# A nanobody against a DUF732 domain from Nostocales

A glutamine sits on a strand of the target, a DUF732 domain-containing protein from Nostocales, within a site that also takes in a helix and several loops. The binder is a nanobody, numbered sequentially along its chain. All structures and binding effects described here come from computation, and none has been measured.

Target sequence: MNKKQLWATALTTPIFALSVLASLTQPSTASSLNIACNTNASTPTVIATVTEDRTAKNITILNFLSQYFSPEDAVQNCQKTAKVLQHLYNTNYANYLTNDKLNSQPVVCAVERRGIDCNHDSAQILFTLNPTANSSQALYEMLGSDFKQAQPPDARTVSRIYSEIKPRKSWWFF

Starting nanobody: QVQLVETGGGLVQPGGSLRLSCTASGFDFSDFNMTWYRQAPGKQRELVAVINSDGSITNYTDSVRGRFTISRDNTKNMVYLQMNSLKPEDTAVYYCNVWFSGSWGQGTQVTVSS

The two are predicted to dock like this:
């Protein structure tokens, strides 16, 4: 004769599964910035991809022109520069690109502020150029259109240009 | 977090040599410039030498140029300072760093005395 047990009402709810899913699905903050080298075209290009919600915008930072690089060097320098710039953006140190000549070697570097040269301890050398290259002319030509100054530097003189690469509000308007 | 460990300091006579080593971690070491600094008693920390990511470009403060050599081994995440023709003025605690670091290692003491 089975004794009827009343009151087995222990309901196990899957509340933990819902709480875990809610924690894993926390709303993302509005935007992200990804720096990568695009090698799909003939010219390796450092591109910033700005994503806000479901919309993405590509901003060209640097073109690794065949005038200044062999095909292999263009890819290698593009990939390395993108990786370094991504770190500098992530740590809020990506402010300016500038040119210099160090020990007879033309270079491009990232710096914190205008007026700092590539020899400074707060400068990061990104890549070198052919010893015969004019580094300010090369940087000007390599820069994406959003980063070029209005007039090219004088190609006959040693000059230093500064291009502000710090993210601006105009990058986020889609 | 950037972590830096300096070794190789010691006591040496004038004209002697030492090789300092720095092990670096917490960042992609092979992608960045590395710098040696020194701090003498009662003085501010000063730049000694800089090396770029692949070692193709080096630079030095004037007082050590021709005597000190900076180098790196990217397979070991190490930067070195070969110090030759040491002078009493080179006596200091020596530090390595990367420019975006928010911290310093313990340093390594170099003492040059006759």
């Amino acid at each position: 004769m089975n004794k009827k047990q009343l009151w087995a009402t222990a309901l196990t709810t899957p509340i933990f599964a819902l709480s875990v899913l809610a924690s894993l699905t926390q709303p993302s903050t509005a935007s992200s910035l990804n720096i990568a080298c695009n090698t799909n075209a003939s010219t390796p290009t450092v591109i910033a991809t700005v994503t806000e919600d479901r919309t993405a915008k590509n901003i060209t930072i640097l073109n690794f022109l065949s005038q200044y690089f062999s095909p292999e060097d263009a890819v290698q320098n593009c990939q390395k520069t993108a990786k370094v710039l991504q770190h500098l953006y992530n740590t809020n140190y990506a402010n300016y690109l500038t040119n210099d000549k160090l020990n007879s070697q033309p270079v491009v570097c990232a710096v914190e502020r205008r007026g700092i040269d590539c020899n400074h301890d707060s400068a990061q050398i990104l890549f070198t150029l052919n010893p015969t290259a004019n580094s300010s002319q090369a940087l000007y030509e390599m820069l994406g259109s959003d980063f070029k100054q209005a007039q090219p530097p004088d190609a006959r003189t040693v000059s230093r240009i500064y291009s502000e690469i710090k993210p601006r509000k105009s990058w986020w308007f889609f | 977090q950037v972590q830096l460990v300096e070794t190789g300091g010691g006591l040496v006579q004038p004209g002697g040599s030492l090789r300092l080593s720095c092990t670096a971690s917490g960042f992609d070491f092979s992608d960045f410039n590395m710098t040696w600094y020194r701090q003498a008693p009662g003085k501010q920390r000063e730049l000694v030498a800089v090396i770029n990511s692949d070692g193709s470009i080096t630079n030095y403060t004037d007082s050590v140029r021709g005597r000190f050599t900076i180098s790196r081994d990217n397979t070991k995440n190490m930067v070195y300072l070969q110090m030759n023709s040491l002078k009493p003025e080179d006596t200091a605690v020596y530090y390595c760093n990367v420019w975006f670091s928010g911290s310093w290692g313990q340093g390594t003491q170099v003492t040059v005395s006759s």

At the start, the binder's CDR1 meets that glutamine, Gln124, and the target helix bearing Lys83, Val84 and His87. CDR2 lies against the target's Leu102 and Ile125, while CDR3 reaches its Leu88 and Tyr93. Each design makes one substitution in the binder and is compared with the template, the best sequence up to that point.

## CDR2 and CDR3 at Ile125 and Tyr93

Changing Asn52 to Arg is predicted to be very harmful. The CDR2 asparagine rests against the target's Ile125, but the arginine variant yields no reliable complex. A long, charged side chain may be hard to fit beside this hydrophobic strand residue.

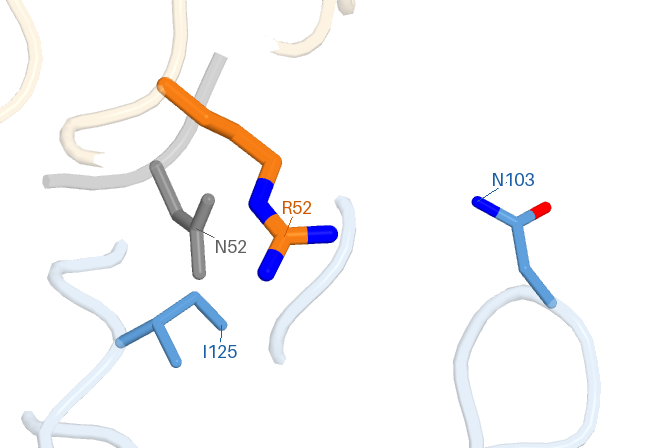
Asn52 to Arg near the target's Asn103 and Ile125, with the old side chain gray, the new one orange and target residues blue. Each close-up shows one of several predicted models, with close polar atoms joined by dashes; the text follows the consensus of the predictions, so the two can differ.

With Phe100 to Leu in CDR3, predicted binding is much weaker. The phenyl ring lies against the target's His87 and Tyr93, and without it the binder cannot be placed with confidence. Leucine is still hydrophobic, so the flat aromatic face may be what these ringed neighbors favor.

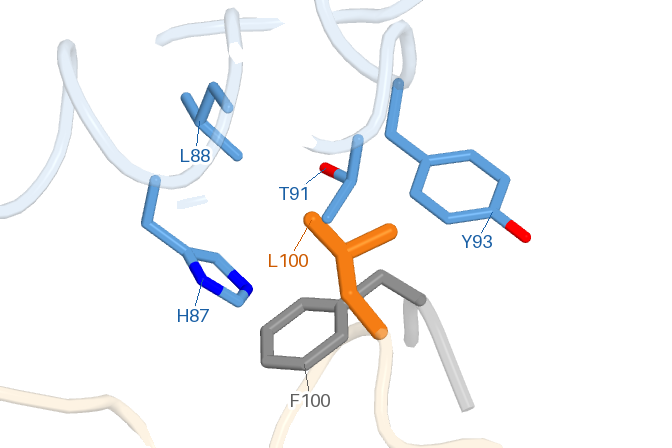
Phe100 to Leu among the target's His87, Leu88, Thr91 and Tyr93.

## The Gln124 strand and its surroundings

Asn33 to Thr, in CDR1, is computed to be unfavorable. Asparagine packs on the target's Gln124, hydrogen bonds to it through both side chain and backbone, and also bonds to the backbone of Ala123. Threonine keeps the packing and the backbone bond to Gln124, but trades the others for a bond to the Ile125 backbone.

Elsewhere, the binder's Trp99 gains contact with the target's Ala110, and its Asn59 loses a hydrogen bond to Asn119. A hydroxyl seems only a partial replacement for an amide, which offers separate donor and acceptor groups.

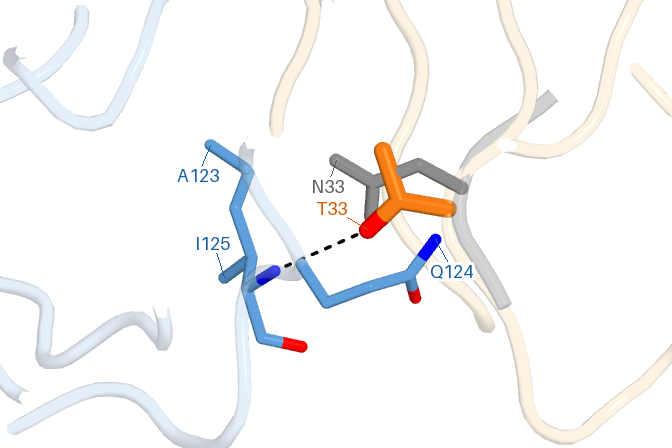
Asn33 to Thr beside the target's Ala123, Gln124 and Ile125.

Predicted binding is far weaker for Asn33 to Lys. No dependable pose emerges to replace the bonds with the target's Ala123 and Gln124. Lysine is probably too long, and its charged tip cannot accept a hydrogen bond.

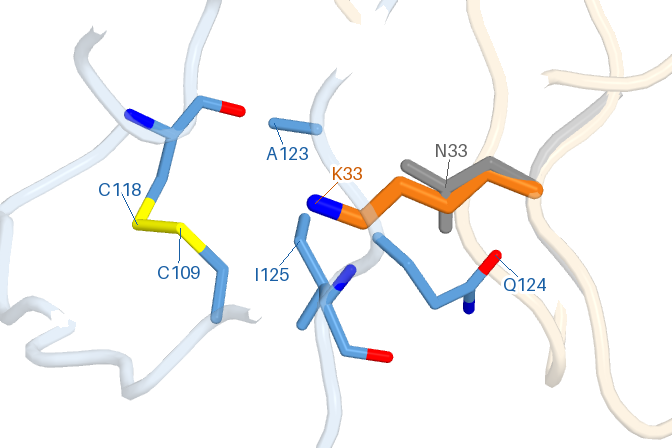
Asn33 to Lys, laid onto the template's pose, with the target's Cys109, Cys118, Ala123, Gln124 and Ile125.

Phe100 to Asn is predicted to be harmful. The ring's packing against the target's His87 and Tyr93 gives way to a backbone hydrogen bond with Tyr93, and the binder's Asp28 and Asp31 stop packing on Lys83. The new bond apparently does not repay the lost aromatic surface, though it may explain why asparagine costs less than leucine.

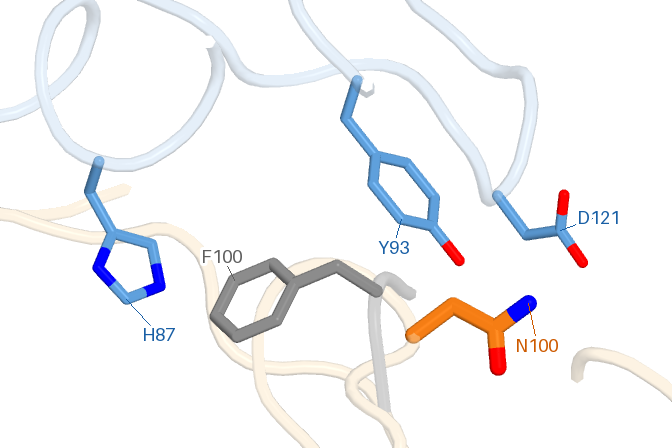
Phe100 to Asn with the target's His87, Tyr93 and Asp121.

Asn52 to Val is computed to be strongly unfavorable. Valine might seem a natural partner for the target's Ile125, yet the modelled complex becomes uncertain. The contacts do not explain this. Since arginine also fares badly, asparagine may help shape CDR2 itself.

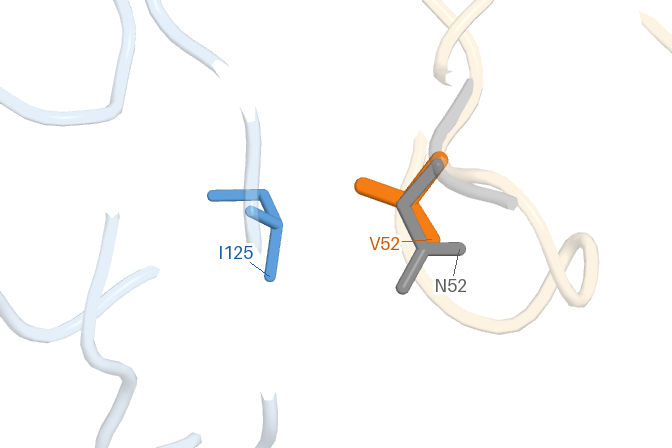
Asn52 to Val next to the target's Ile125.

Replacing Asn33 with His is predicted to be very harmful, and no credible binding mode is found. Histidine can both donate and accept hydrogen bonds, but its bulkier ring presumably cannot meet the target's Ala123 and Gln124 as the small amide does.

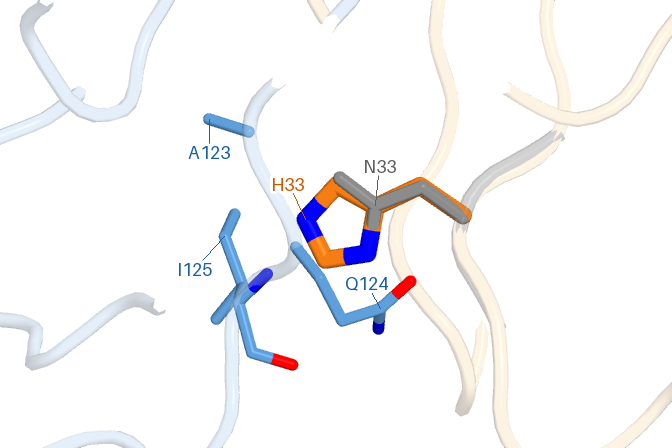
Asn33 to His, laid onto the template's pose, beside the target's Ala123, Gln124 and Ile125.

## Between the helix and the strand

For Phe32 to Ile, predicted binding is much weaker. This CDR1 phenylalanine spans the target's helix and strand, touching Val84, His87 and Gln124. The isoleucine variant has no well-defined pose, which suggests that a smaller, branched side chain cannot cover the same gap.

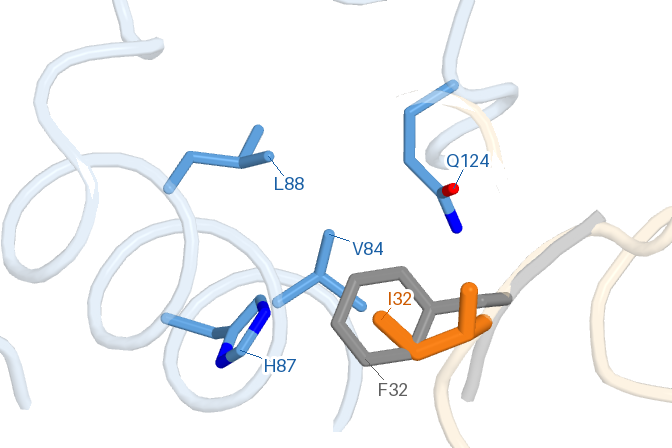
Phe32 to Ile among the target's Val84, His87, Leu88 and Gln124.

Phe32 to Pro is also computed to be highly unfavorable, again without a trustworthy complex. Proline removes the aromatic link between the target's Val84, His87 and Gln124. It also restricts the backbone just before the binder's Asn33, which may add to the cost.

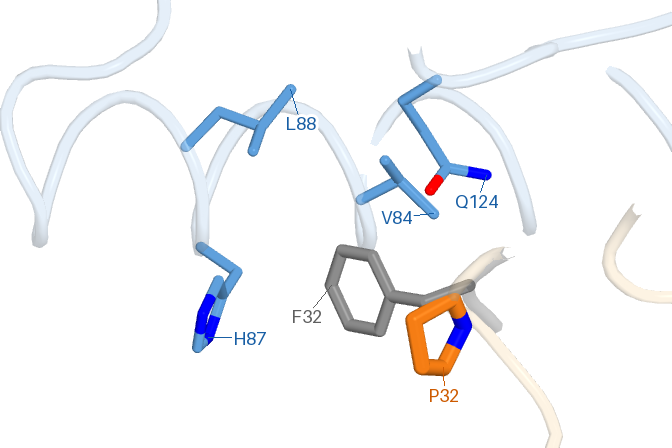
Phe32 to Pro, laid onto the template's pose, with the target's Val84, His87, Leu88 and Gln124.

Trp99 to Val, in CDR3, is predicted to be very helpful. Tryptophan touches the target's Leu88, Tyr93, Glu112, Ser122 and Gln124, whereas valine keeps only Tyr93 and Ser122. The binder's Asp28 also stops packing on Lys83.

These losses do not themselves explain the gain. Perhaps the indole crowds this spot, and a compact side chain lets neighboring residues settle. The Val99 design becomes the template.

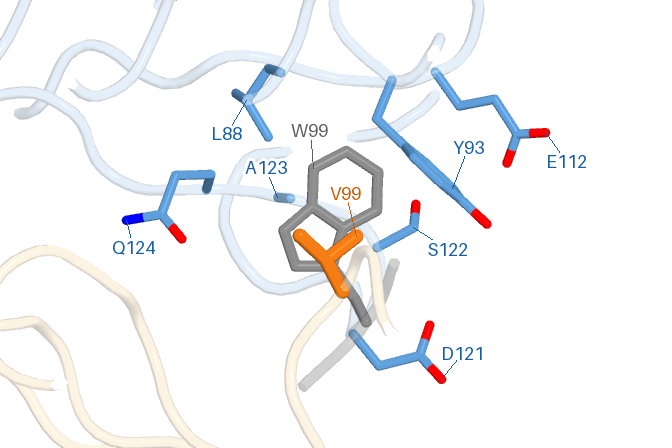
Trp99 to Val with the target's Leu88, Tyr93, Glu112 and Asp121 through Gln124.

On this template, Asn33 to Leu makes predicted binding far weaker, and the binder's placement becomes unreliable. Leucine resembles asparagine in shape, but its side chain cannot hydrogen bond to the target's Ala123 or Gln124. Shape alone appears insufficient.

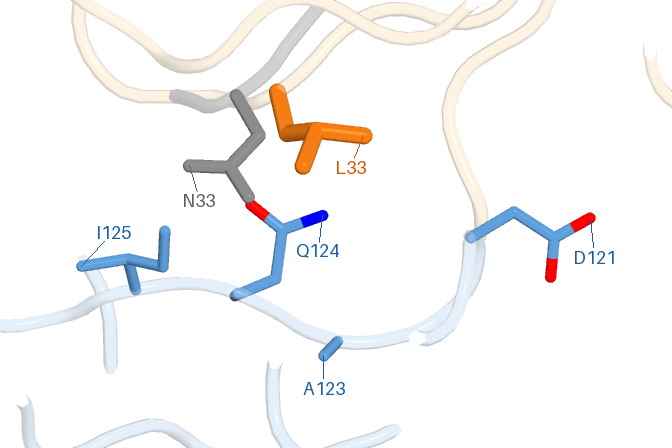
Asn33 to Leu near the target's Asp121, Ala123, Gln124 and Ile125.

## CDR3 against His87 and Tyr93

Phe100 to Leu, now alongside Val99, is computed to be strongly unfavorable. In this template the phenylalanine touches the target's His87, Thr91 and Tyr93, while leucine retains only His87. It seems to lack the breadth to reach from the helix to the adjoining loop.

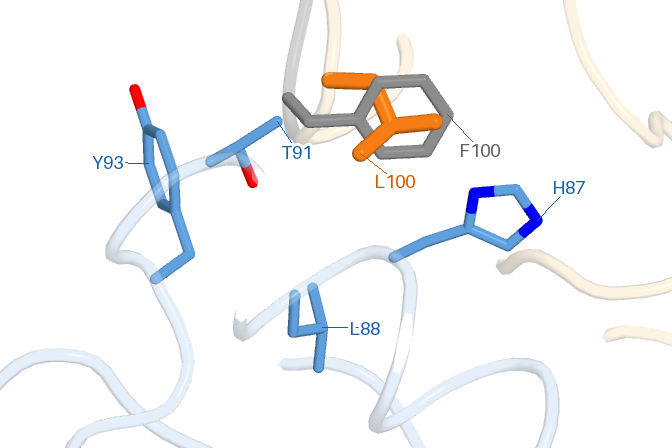
Phe100 to Leu in the Val99 template, with the target's His87, Leu88, Thr91 and Tyr93.

Predicted binding is stronger with Phe100 to Trp. The indole keeps the target's His87 and Tyr93, gives up Thr91 and reaches Leu88, which the binder's Trp99 used to touch. A broader ring plausibly covers this hydrophobic and aromatic patch more fully. Trp100 joins Val99 in the template.

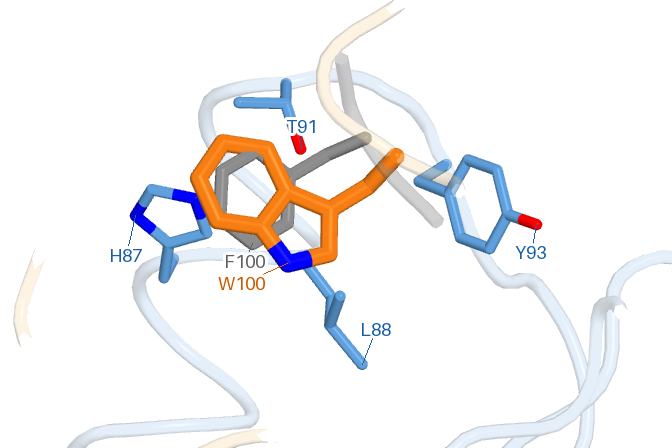
Phe100 to Trp against the target's His87, Leu88, Thr91 and Tyr93.

## CDR1 along Ala123 to Ile125

Asn33 to Gln is predicted to be very harmful. Glutamine bonds to the backbones of the target's Ala123 and Ile125 and still packs on Gln124, but no longer hydrogen bonds to it. The binder's Phe32 loses Gln124 too, and framework Tyr37 loses both its bond and its packing with the target's Asp121. One extra methylene seems enough to shift the surrounding interface.

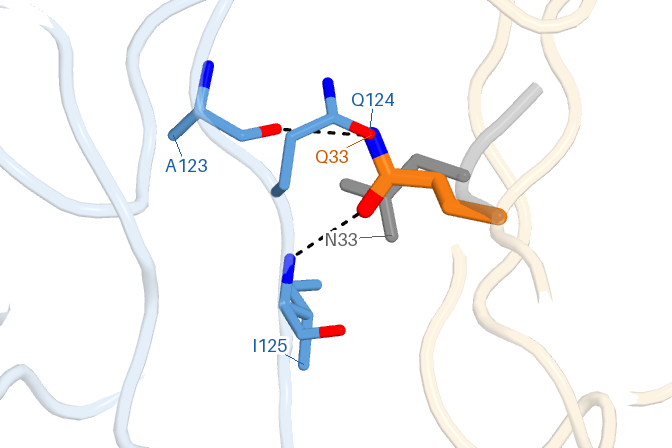
Asn33 to Gln beside the target's Ala123, Gln124 and Ile125.

With Asn33 to Tyr, predicted binding is much weaker. The bonds to the target's Ala123 and Gln124 have no counterpart, since no convincing complex is obtained. A phenol ring is probably too large for so close an approach to the strand.

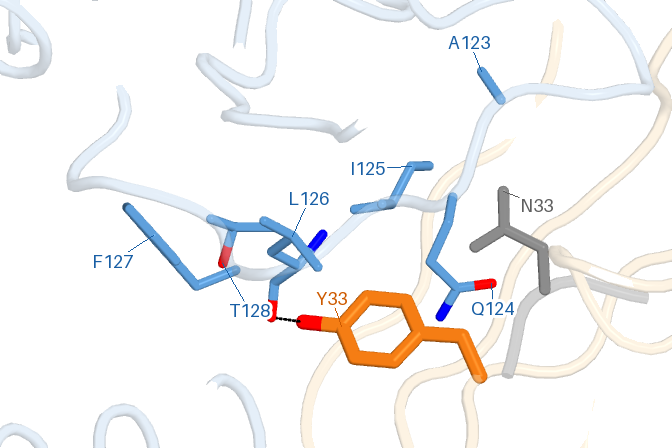
Asn33 to Tyr along the target's Ala123 through Thr128.

Asn33 to Met is computed to be highly unfavorable. Methionine lies against the target's Gln124 and Ile125 but makes none of asparagine's hydrogen bonds. In the binder, Phe32 loses contact with Gln124, Ile57 loses Ile125, and Tyr37 loses its bond to Asp121. Nonpolar packing appears a poor exchange for a short, well-matched amide.

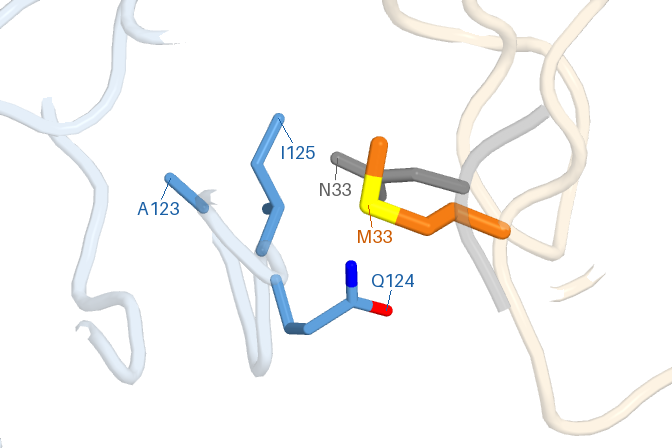
Asn33 to Met beside the target's Ala123, Gln124 and Ile125.

## Along the helix, from Thr91 to Lys80

Changing Trp100 to Asn is predicted to be very harmful. Asparagine touches the target's Thr91 and Tyr93 but leaves His87 and Leu88. The binder's Val99 gains a backbone hydrogen bond to His87 and its Asp31 reaches Lys80, while Tyr37 loses its bond to Asp121. As before, new contacts do not seem to offset removing the ring.

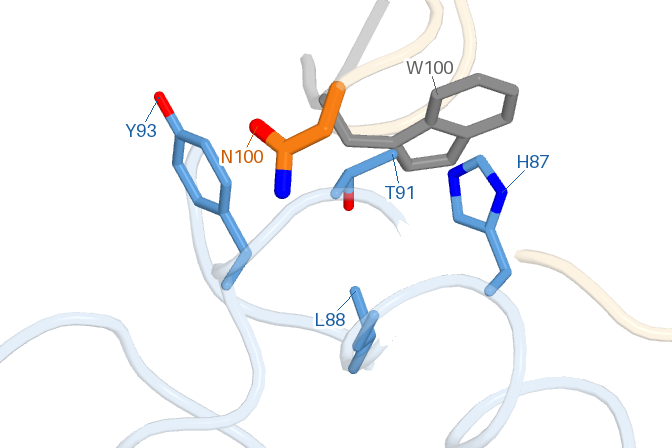
Trp100 to Asn with the target's His87, Leu88, Thr91 and Tyr93.

Asp31 to Leu, in CDR1, is computed to be favorable. Aspartate forms a salt bridge with the target's Lys83, whereas leucine packs against both Lys80 and Lys83. Lysine has a long hydrocarbon stem, and covering these stems may be worth more than an ion pair that competes with water. Leu31 is kept.

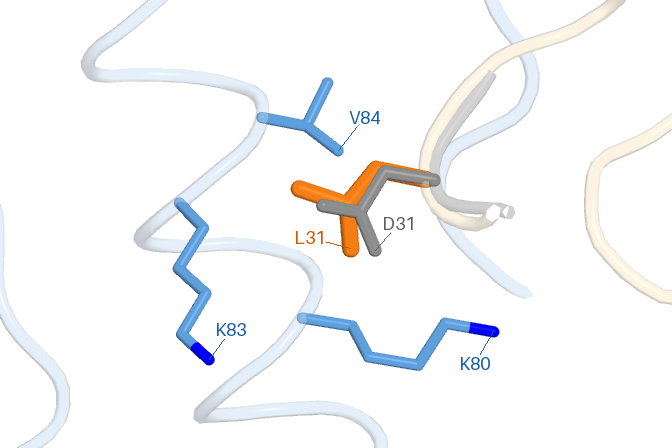
Asp31 to Leu near the target's Lys80, Lys83 and Val84.

## The interface as a whole

The best design combines Trp99 to Val, Phe100 to Trp and Asp31 to Leu. Its predicted binding is much stronger than that of the starting nanobody, and its interface is modelled with confidence.

Final nanobody: QVQLVETGGGLVQPGGSLRLSCTASGFDFSLFNMTWYRQAPGKQRELVAVINSDGSITNYTDSVRGRFTISRDNTKNMVYLQMNSLKPEDTAVYYCNVVWSGSWGQGTQVTVSS

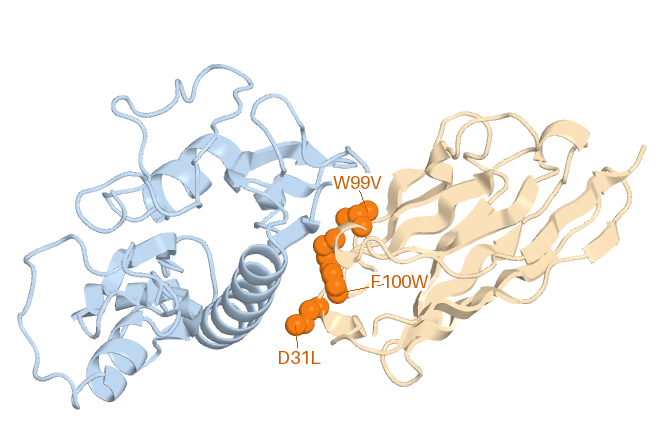
The whole final complex, with the target pale blue, the binder pale orange and the side chains that differ from the start as orange spheres.

The predictions favor a short amide at binder position 33, hydrogen bonded to the target's Gln124 and the backbone on either side. Every replacement tried is unfavorable, threonine least so. They also favor keeping Phe32 between helix and strand, and Asn52 beside the target's Ile125.

In CDR3, the preferred pairing is a compact valine at 99 and a broad aromatic at 100, with tryptophan covering the target's His87, Leu88 and Tyr93. At binder position 31, leucine against the target's Lys80 and Lys83 is favored over aspartate. The binder's Tyr37, Ile57 and Asn59 add contacts with the target's Asp121, Ile125 and Asn119, respectively, though their own preferences are untested.

The predictions argue against longer or nonpolar side chains at binder position 33, removing the ring at 32 or 100, arginine or valine at 52, and the bulk of tryptophan at 99.